Fitting a nanobody to seal RPA-interacting protein

The surface this nanobody covers is a patch of beta strands and loops near the C-terminus of RPA-interacting protein isoform X1, from the true seals (Phocidae). It offers hydrophobic side chains, exposed backbone and a few charges. All structures and binding outcomes here are computed estimates, and none has been measured.

Target: MAEAPGSGRRSLYRAVGSPPWKEAFRQACLERMRNSRDRLLNRYRRAGGNMPRRSQNTLLVQEVMEEEWSALQCVDSCPEVLTQLEELLDVTVLEENQQEMADQEWCILREYEKSLQFDEKCLSVMLAEWEANALICPVCTKSNVSVSGGVVACPCGLYLPSHSPELTEQKLRACLEHSVSEHSARCPHTPAFSVAAGPGEAPRLLMSCAACDTWAVIL

Starting nanobody: QVQLQESGGGLVQAGGSLRLSCAASGSILRFLGMGWYRQAPGKEREQVAGISSRGNTDYADSVKGRFTISRDNDTVYLQMNSLKPEDTAVYYCAALLGSYDEDGALLLYWGQGTQVTVSS

Backbone model:
């Protein structure tokens, strides 16, 4: 004779003094919630992932309580025991249990959100450090340039070979800042940067200003 | 097709003068800008002077007051006075045509260069 999965729960509810089944039911609900963590988090994500703390909505509390209540009312249970439980189980007990489970649900969601915020914060710090040191492409103004082995490149298609392997991003930044600063001393308008090349010639970086009509090859 | 012919380089004593010229040919369009650049051994090519089609000029700080750029149609000149040994370099003529190539680059042409040597 194999014992059914629910027989241990009936023993738990019977053997405890008054109101012993109240605590047993509470613990069973809390344990079912703990075992449903993945189910809770999946539902949270599908619901949009930003439930306010003051919301009275819950994700799984009602379902968990209904599942556990159904386990008490299993047809294998003695009808006399079910009648006694229903008479002893009042609205106050259900409301207190529901509130405690809502608090547990909120704690699980808060811990999950803390984990997300930590990951986002770490990524944000790394991106901020990278962006602070990055040089914006002077031609496209949308992407960052890279300088490797004296070659200046950008995802926009910019490719400027250099004769000097000593050229670094910092030296390029200084060169660009110097060129703009010299222009500013003579003209209030902002210069533009372009790629210029001739047949069979390596491309060069050109700075020009349409307002004062000046131009110069700076790389 | 476009060709830049430089002339006027040579050897001169410090404090002397030279006049460089560069004639550009081979384009139906007028050149948007013309200028002079120089490159000393082991150094990067650097601007000396530039001039636009409307005559606006620009000079490197190291040559202001000593050099004068001028332009007559598609011929550009550089009058170099009070020459110093530091001015020793190969001087290149540059011409900017206001057209783009197939790769989206502005067309920029260079001469072959003319040597200027200033002896102390």
């Amino acid at each position: 004779m194999a014992e059914a999965p629910g027989s241990g729960r009936r023993s738990l509810y019977r053997a405890v003094g008054s109101p012993p089944w109240k605590e047993a039911f509470r613990q069973a609900c809390l344990e079912r919630m703990r075992n449903s963590r993945d189910r809770l988090l999946n539902r949270y994500r599908r619901a949009g992932g930003n439930m306010p703390r003051r919301s009275q909505n819950t994700l799984l509390v009602q379902e968990v309580m209904e599942e556990e209540w159904s386990a008490l009312q299993c047809v294998d249970s003695c009808p006399e025991v079910l009648t006694q439980l229903e008479e002893l189980l009042d609205v106050t007990v259900l409301e207190e249990n529901q509130q405690e489970m809502a608090d547990q649900e909120w704690c699980i969601l808060r811990e999950y959100e803390k984990s997300l915020q930590f990951d986002e914060k770490c990524l944000s710090v790394m991106l901020a450090e990278w962006e602070a040191n990055a040089l914006i492409c002077p031609v496209c103004t949308k992407s960052n340039v890279s300088v490797s082995g004296g070659v200046v490149a950008c995802p926009c298609g910019l490719y400027l070979p250099s004769h000097s392997p000593e050229l670094t991003e910092q030296k390029l930044r200084a060169c660009l800042e110097h060129s703009v600063s010299e222009h500013s001393a003579r003209c209030p308008h902002t210069p533009a940067f372009s790629v210029a090349a001739g047949p069979g010639e390596a491309p060069r970086l050109l700075m020009s200003c349409a307002a004062c009509d000046t131009w110069a090859v700076i790389l | 097709q476009v060709q830049l012919q430089e002339s006027g380089g040579g050897l001169v004593q410090a404090g002397g003068s030279l006049r460089l010229s560069c004639a550009a040919s081979g384009s139906i369009l007028r050149f948007l800008g013309m200028g002079w650049y120089r490159q000393a051994p082991g150094k990067e090519r650097e601007q000396v002077a530039g001039i636009s089609s409307r005559g606006n000029t620009d000079y490197a700080d190291s040559v202001k007051g000593r050099f004068t750029i001028s332009r007559d149609n598609d011929t550009v000149y550089l009058q170099m006075n009070s020459l110093k040994p530091e001015d020793t370099a190969v001087y290149y003529c540059a011409a900017l045509l206001g057209s783009y190539d197939e790769d989206g680059a502005l067309l920029l042409y260079w001469g072959q260069g003319t040597q200027v040597t200033v002896s102390s």

Numbering runs sequentially along each chain, without an antibody scheme. In the starting model, the nanobody's CDR3 loop lies against target V195 to P199, L206 and W215. CDR2 gathers around target D213, while framework residues Y37 and W110 meet target V217. Each variant is compared with the parent, the best design so far.

If the parent acquires N56H+L96Y, which way does binding move? Prediction: downward. In the parent, N56 hydrogen-bonds to the backbone of target C212, and L96 rests against target L206 and W215. Both replacements bring larger rings that may fit poorly, but the variant has no reliable pose to check.

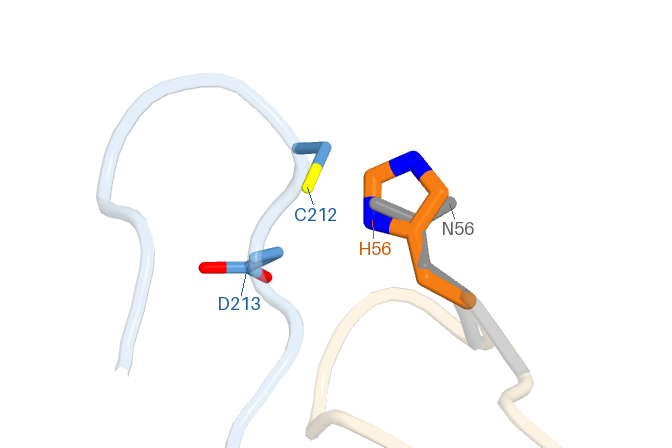
N56H beside target C212 and D213, overlaid on the parent's pose, with the old side chain gray, the new one orange and target residues blue. Dashes in these pictures mark polar contacts in a single prediction; only those that persist from model to model count as bonds in the text.

Can I order I51P+L96N+A105K without worrying about losing binding? Prediction: no, binding likely drops. The parent's I51 grazes target W215, and A105 sits against target V195 and A196. The new contacts are uncertain, but proline could distort its strand, while asparagine and lysine would bring polar groups to nonpolar surfaces.

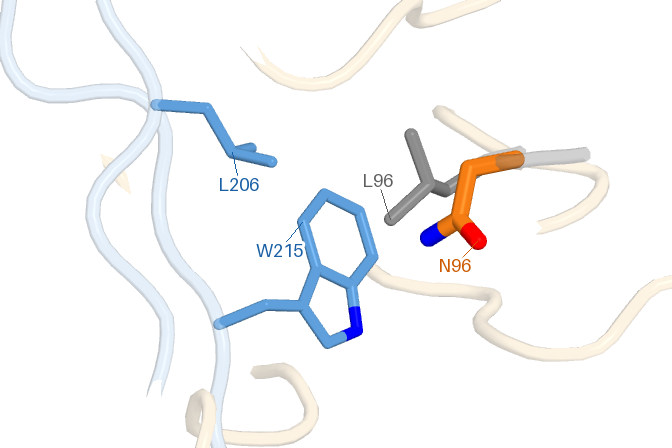
L96N overlaid on the parent's pose, with target L206 and W215.

What's the verdict on M34F+I51V? Prediction: unfavorable, with weaker binding. M34 in CDR1 and I51 in CDR2 only brush target W215, and the variant cannot be placed with confidence. The contacts do not explain this loss.

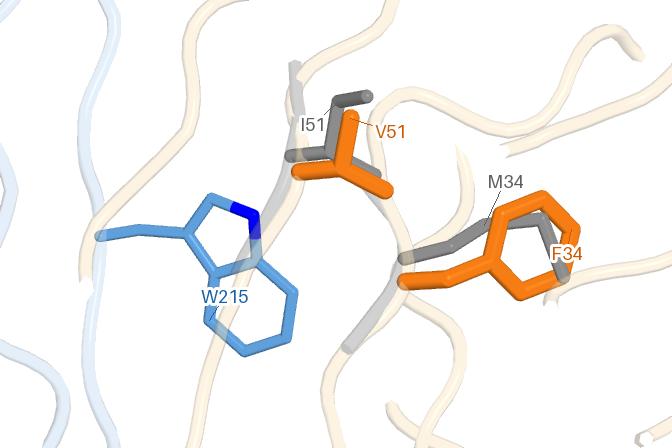
M34F+I51V with target W215.

Would S52T+D58F be preferred over the parent? Prediction: no, the parent binds better. In its CDR2, S52 hydrogen-bonds to target D213, and D58 forms a salt bridge with target R186. Threonine adds a methyl group and phenylalanine removes the charge, but without a dependable pose neither can be singled out.

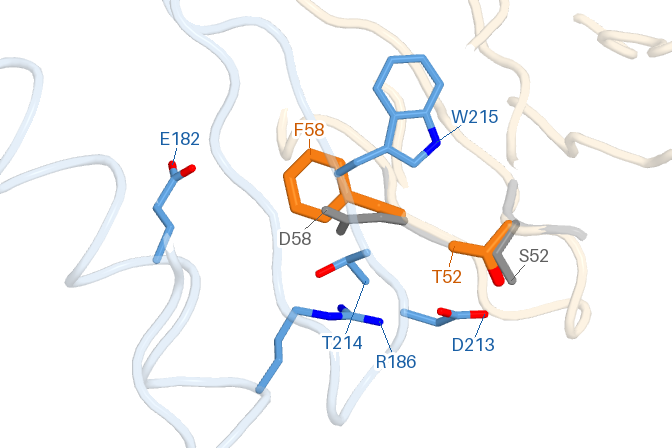
S52T+D58F overlaid on the parent's pose, with target R186, D213, T214 and W215.

Would L96V+L106R leave binding unaffected? Prediction: no, binding would drop. The parent's L106 touches target A196 and pairs its backbone with target V195 and A197. Arginine may suit that nonpolar stretch poorly, and the shorter valine may fall short of target L206 and W215, though the variant's placement is unresolved.

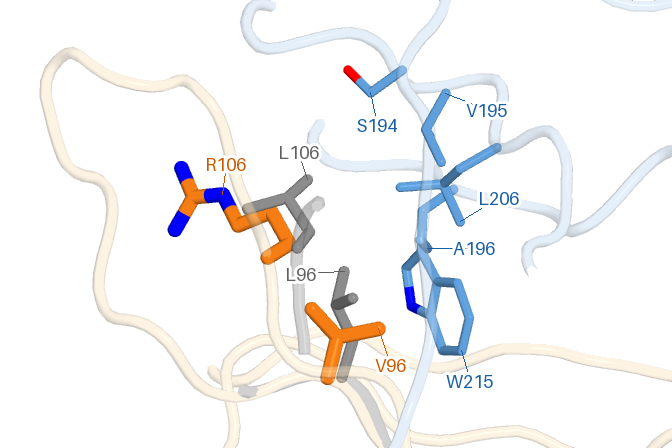
L96V+L106R overlaid on the parent's pose, with target V195, A196, L206 and W215.

Which way does binding move with L96F+L107G? Prediction: most likely downward. Phenylalanine stays hydrophobic but presents a different shape to target L206 and W215. The parent's L107 hardly reaches target A197, so glycine removes little contact. Poor fit at position 96 is plausible, although no trustworthy pose confirms it.

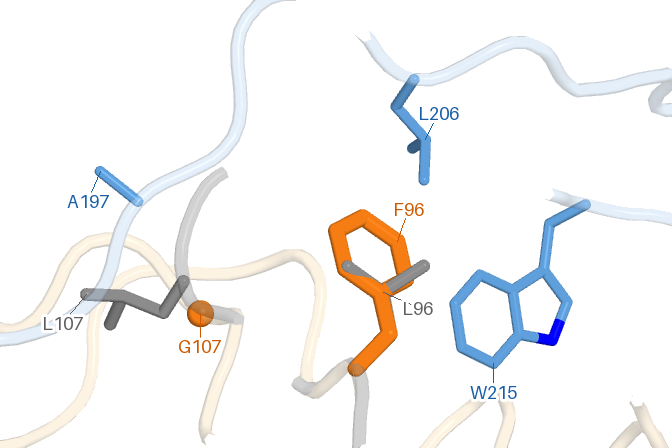
L96F+L107G overlaid on the parent's pose, with target A197, L206 and W215.

Is G33K+N56Y safe to order? Prediction: no, binding likely falls. The parent's G33 lightly touches target W215, and there may be no room for lysine. Tyrosine could also cost N56's hydrogen bond to target C212. Where the new side chains settle is unclear.

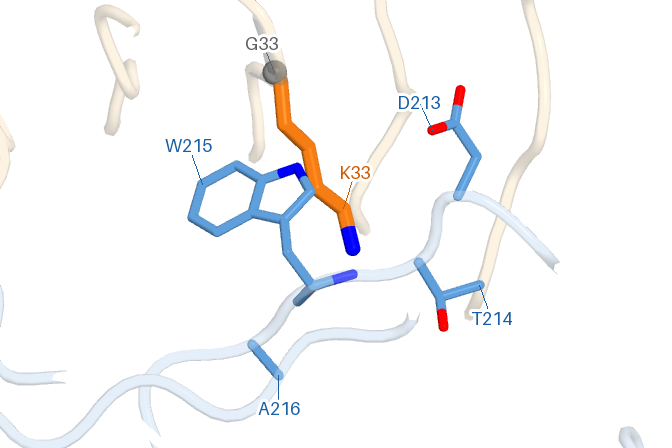
G33K overlaid on the parent's pose, with target D213 to A216.

What's the verdict on M34W+R54I? Prediction: unfavorable, with weaker binding. The parent's R54 forms a salt bridge with target D213, which isoleucine cannot do. Tryptophan adds bulk where M34 only skims target W215. Either could matter, and the modelled complex is too uncertain to decide.

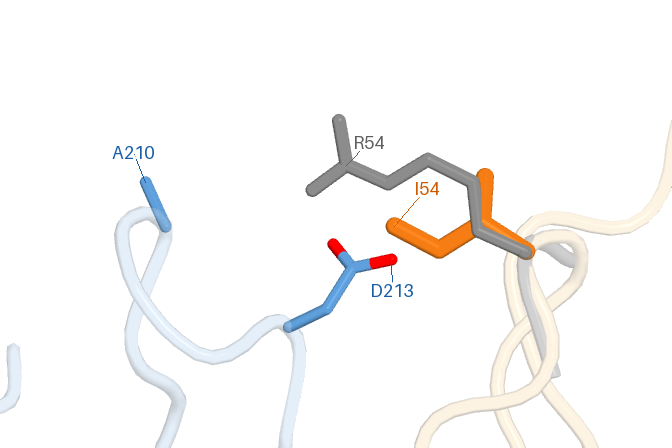
R54I overlaid on the parent's pose, with target A210 and D213.

Would S52N+L108W engage the target better than the parent? Prediction: no, the parent is preferred. Its L108 nestles against target A196 and W215 while making backbone hydrogen bonds to target A197 and G198. Tryptophan might crowd that arrangement, and asparagine might upset S52's bond to target D213. No convincing pose emerges.

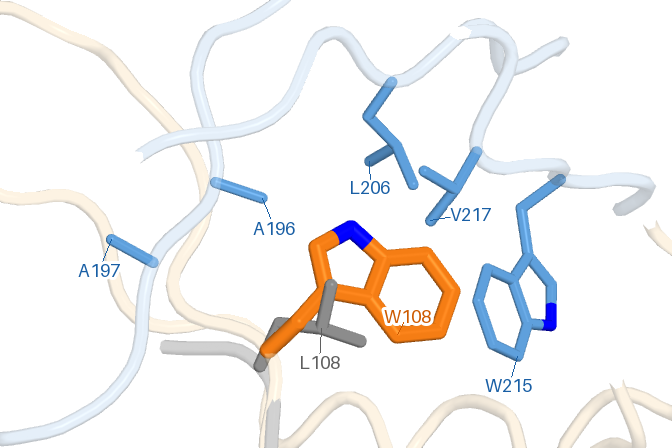
L108W overlaid on the parent's pose, with target A196, A197, L206, W215 and V217.

Does G33M+T57I+Y109D leave binding unchanged? Prediction: no, it drops. The parent's T57 makes no lasting contact, but Y109 lies against target P199, a ring-on-ring pairing that aspartate cannot reproduce. Methionine at 33, like lysine, may be too large. Both ideas are guesses, since the new contacts are unresolved.

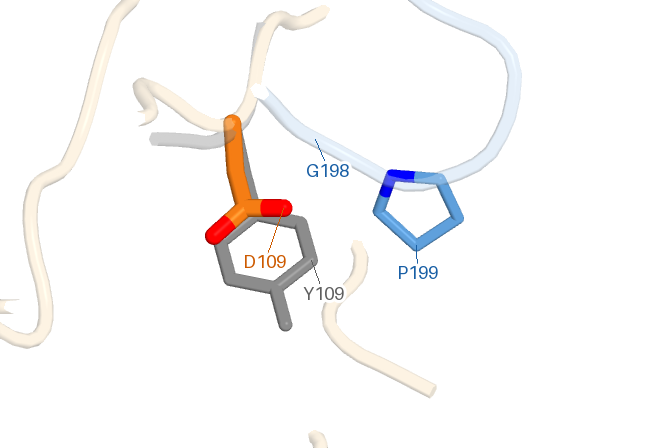
Y109D overlaid on the parent's pose, with target G198 and P199.

Where does S52G+N56D+L96M take binding? Prediction: downward, most likely. Glycine removes the hydroxyl that bonds to target D213, aspartate would put a negative charge near that same acid, and methionine offers target L206 and W215 a floppier partner. With no reliable pose, all three remain suspects.

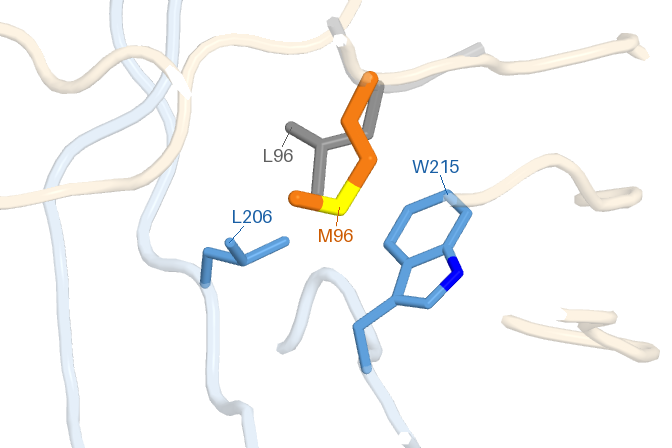
L96M overlaid on the parent's pose, with target L206 and W215.

Can I order S53G+L107S without risking binding? Prediction: yes, binding should improve. Position 53 has no persistent target contact before or after, and S107 grazes target A197 just as leucine does. The contacts leave the gain unexplained, though glycine might ease the CDR2 turn. This variant replaces the starting design as the parent.

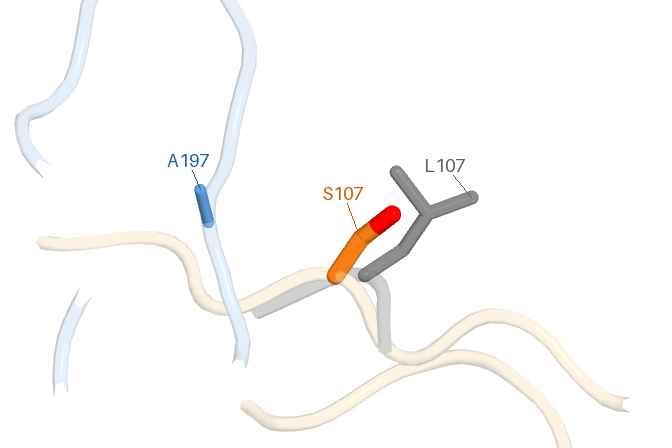
L107S beside target A197.

What's the verdict on D58Y+G98A? Prediction: unfavorable, with weaker binding. Y58 trades the salt bridge with target R186 for contact with target T214 and a hydrogen bond to the W215 backbone, which nanobody Q47 now bonds to as well. Position 98 has no steady contact either way. Elsewhere, nanobody Y100 loses target S208 and W110 loses target E201, perhaps because CDR3 shifts. The parent stays.

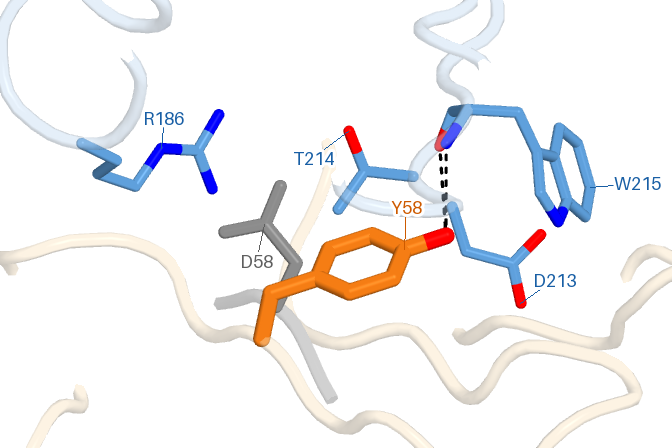
D58Y with target R186, D213, T214 and W215.

Would M34D+D58Y+L97Y be preferred over the parent? Prediction: yes, it binds better. Y58 again gives up target R186 and bonds to the W215 backbone, this time lying against both T214 and W215. D34 brushes target W215 as methionine does, and position 97 remains without steady contact. Nanobody Q47 gains the W215 backbone bond and contact with target A216, Q1 reaches target P199, and W110 loses target E201.

Since D58Y appears in both a losing and a winning variant, its companions probably decide the result. Here nanobody Y100 also keeps its contact with target S208. All three mutations carry forward.

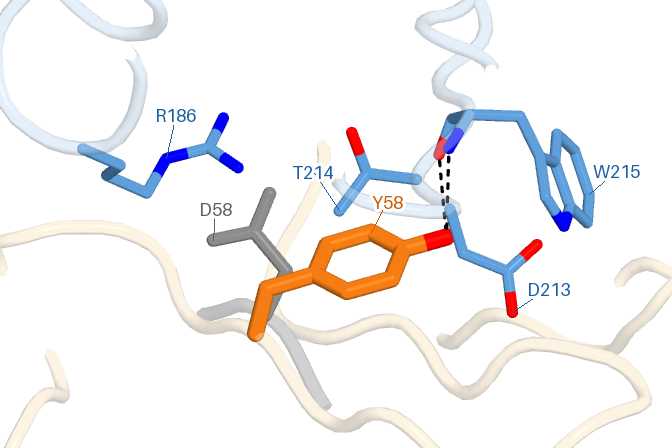
D58Y among target R186, D213, T214 and W215.

Would F31Y+S99D leave binding unaffected? Prediction: no, binding would rise. Both positions become more polar, and neither holds a target contact before or after. The neighboring nanobody residue L32 gains a backbone hydrogen bond to target W215, suggesting an indirect effect on loop shape. Both mutations are kept.

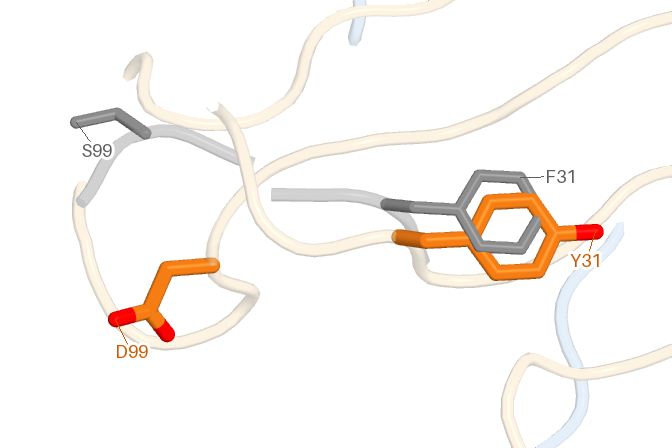
F31Y+S99D, with no target residue close enough to draw.

The best design overall is the start plus F31Y+M34D+S53G+D58Y+L97Y+S99D+L107S. It is predicted to bind far better than the starting nanobody, with moderate confidence in the modelled interface.

Final nanobody: QVQLQESGGGLVQAGGSLRLSCAASGSILRYLGDGWYRQAPGKEREQVAGISGRGNTYYADSVKGRFTISRDNDTVYLQMNSLKPEDTAVYYCAALYGDYDEDGALSLYWGQGTQVTVSS

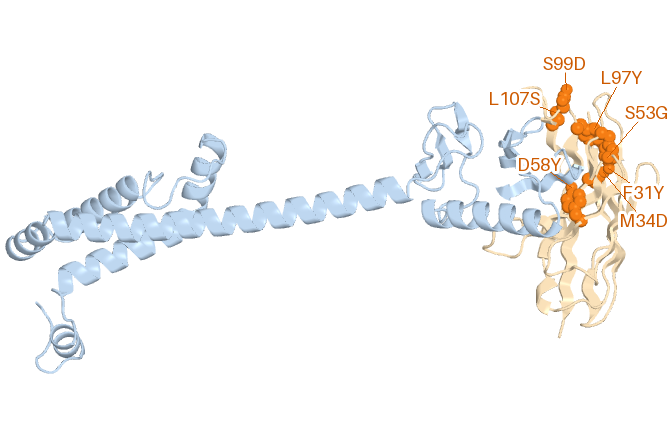
The final complex, with the target pale blue, the nanobody pale orange and side chains that differ from the start as orange spheres.

For this target, the predictions favor a hydrophobic center supported by hydrogen bonds to exposed backbone. Nanobody L96 and L108 cover target W215 and its neighbors, L106 meets target A196, and the aromatic Y37, W110 and Y109 cover target V217 and P199. Small polar side chains at nanobody 52 and 56 suit target D213 and C212, with R54 alongside. Nanobody Q47 and, in suitable company, Y58 bond to the target W215 backbone, and the salt bridge to target R186 appears dispensable.

The predictions disfavor every tested variant that replaces nanobody L96, S52 or N56, enlarges G33 or L108, or puts an aromatic ring at 34, although no mutation is tested alone. The favored variants keep the central contacts and mostly place glycine or more polar side chains at positions that touch the target little or not at all.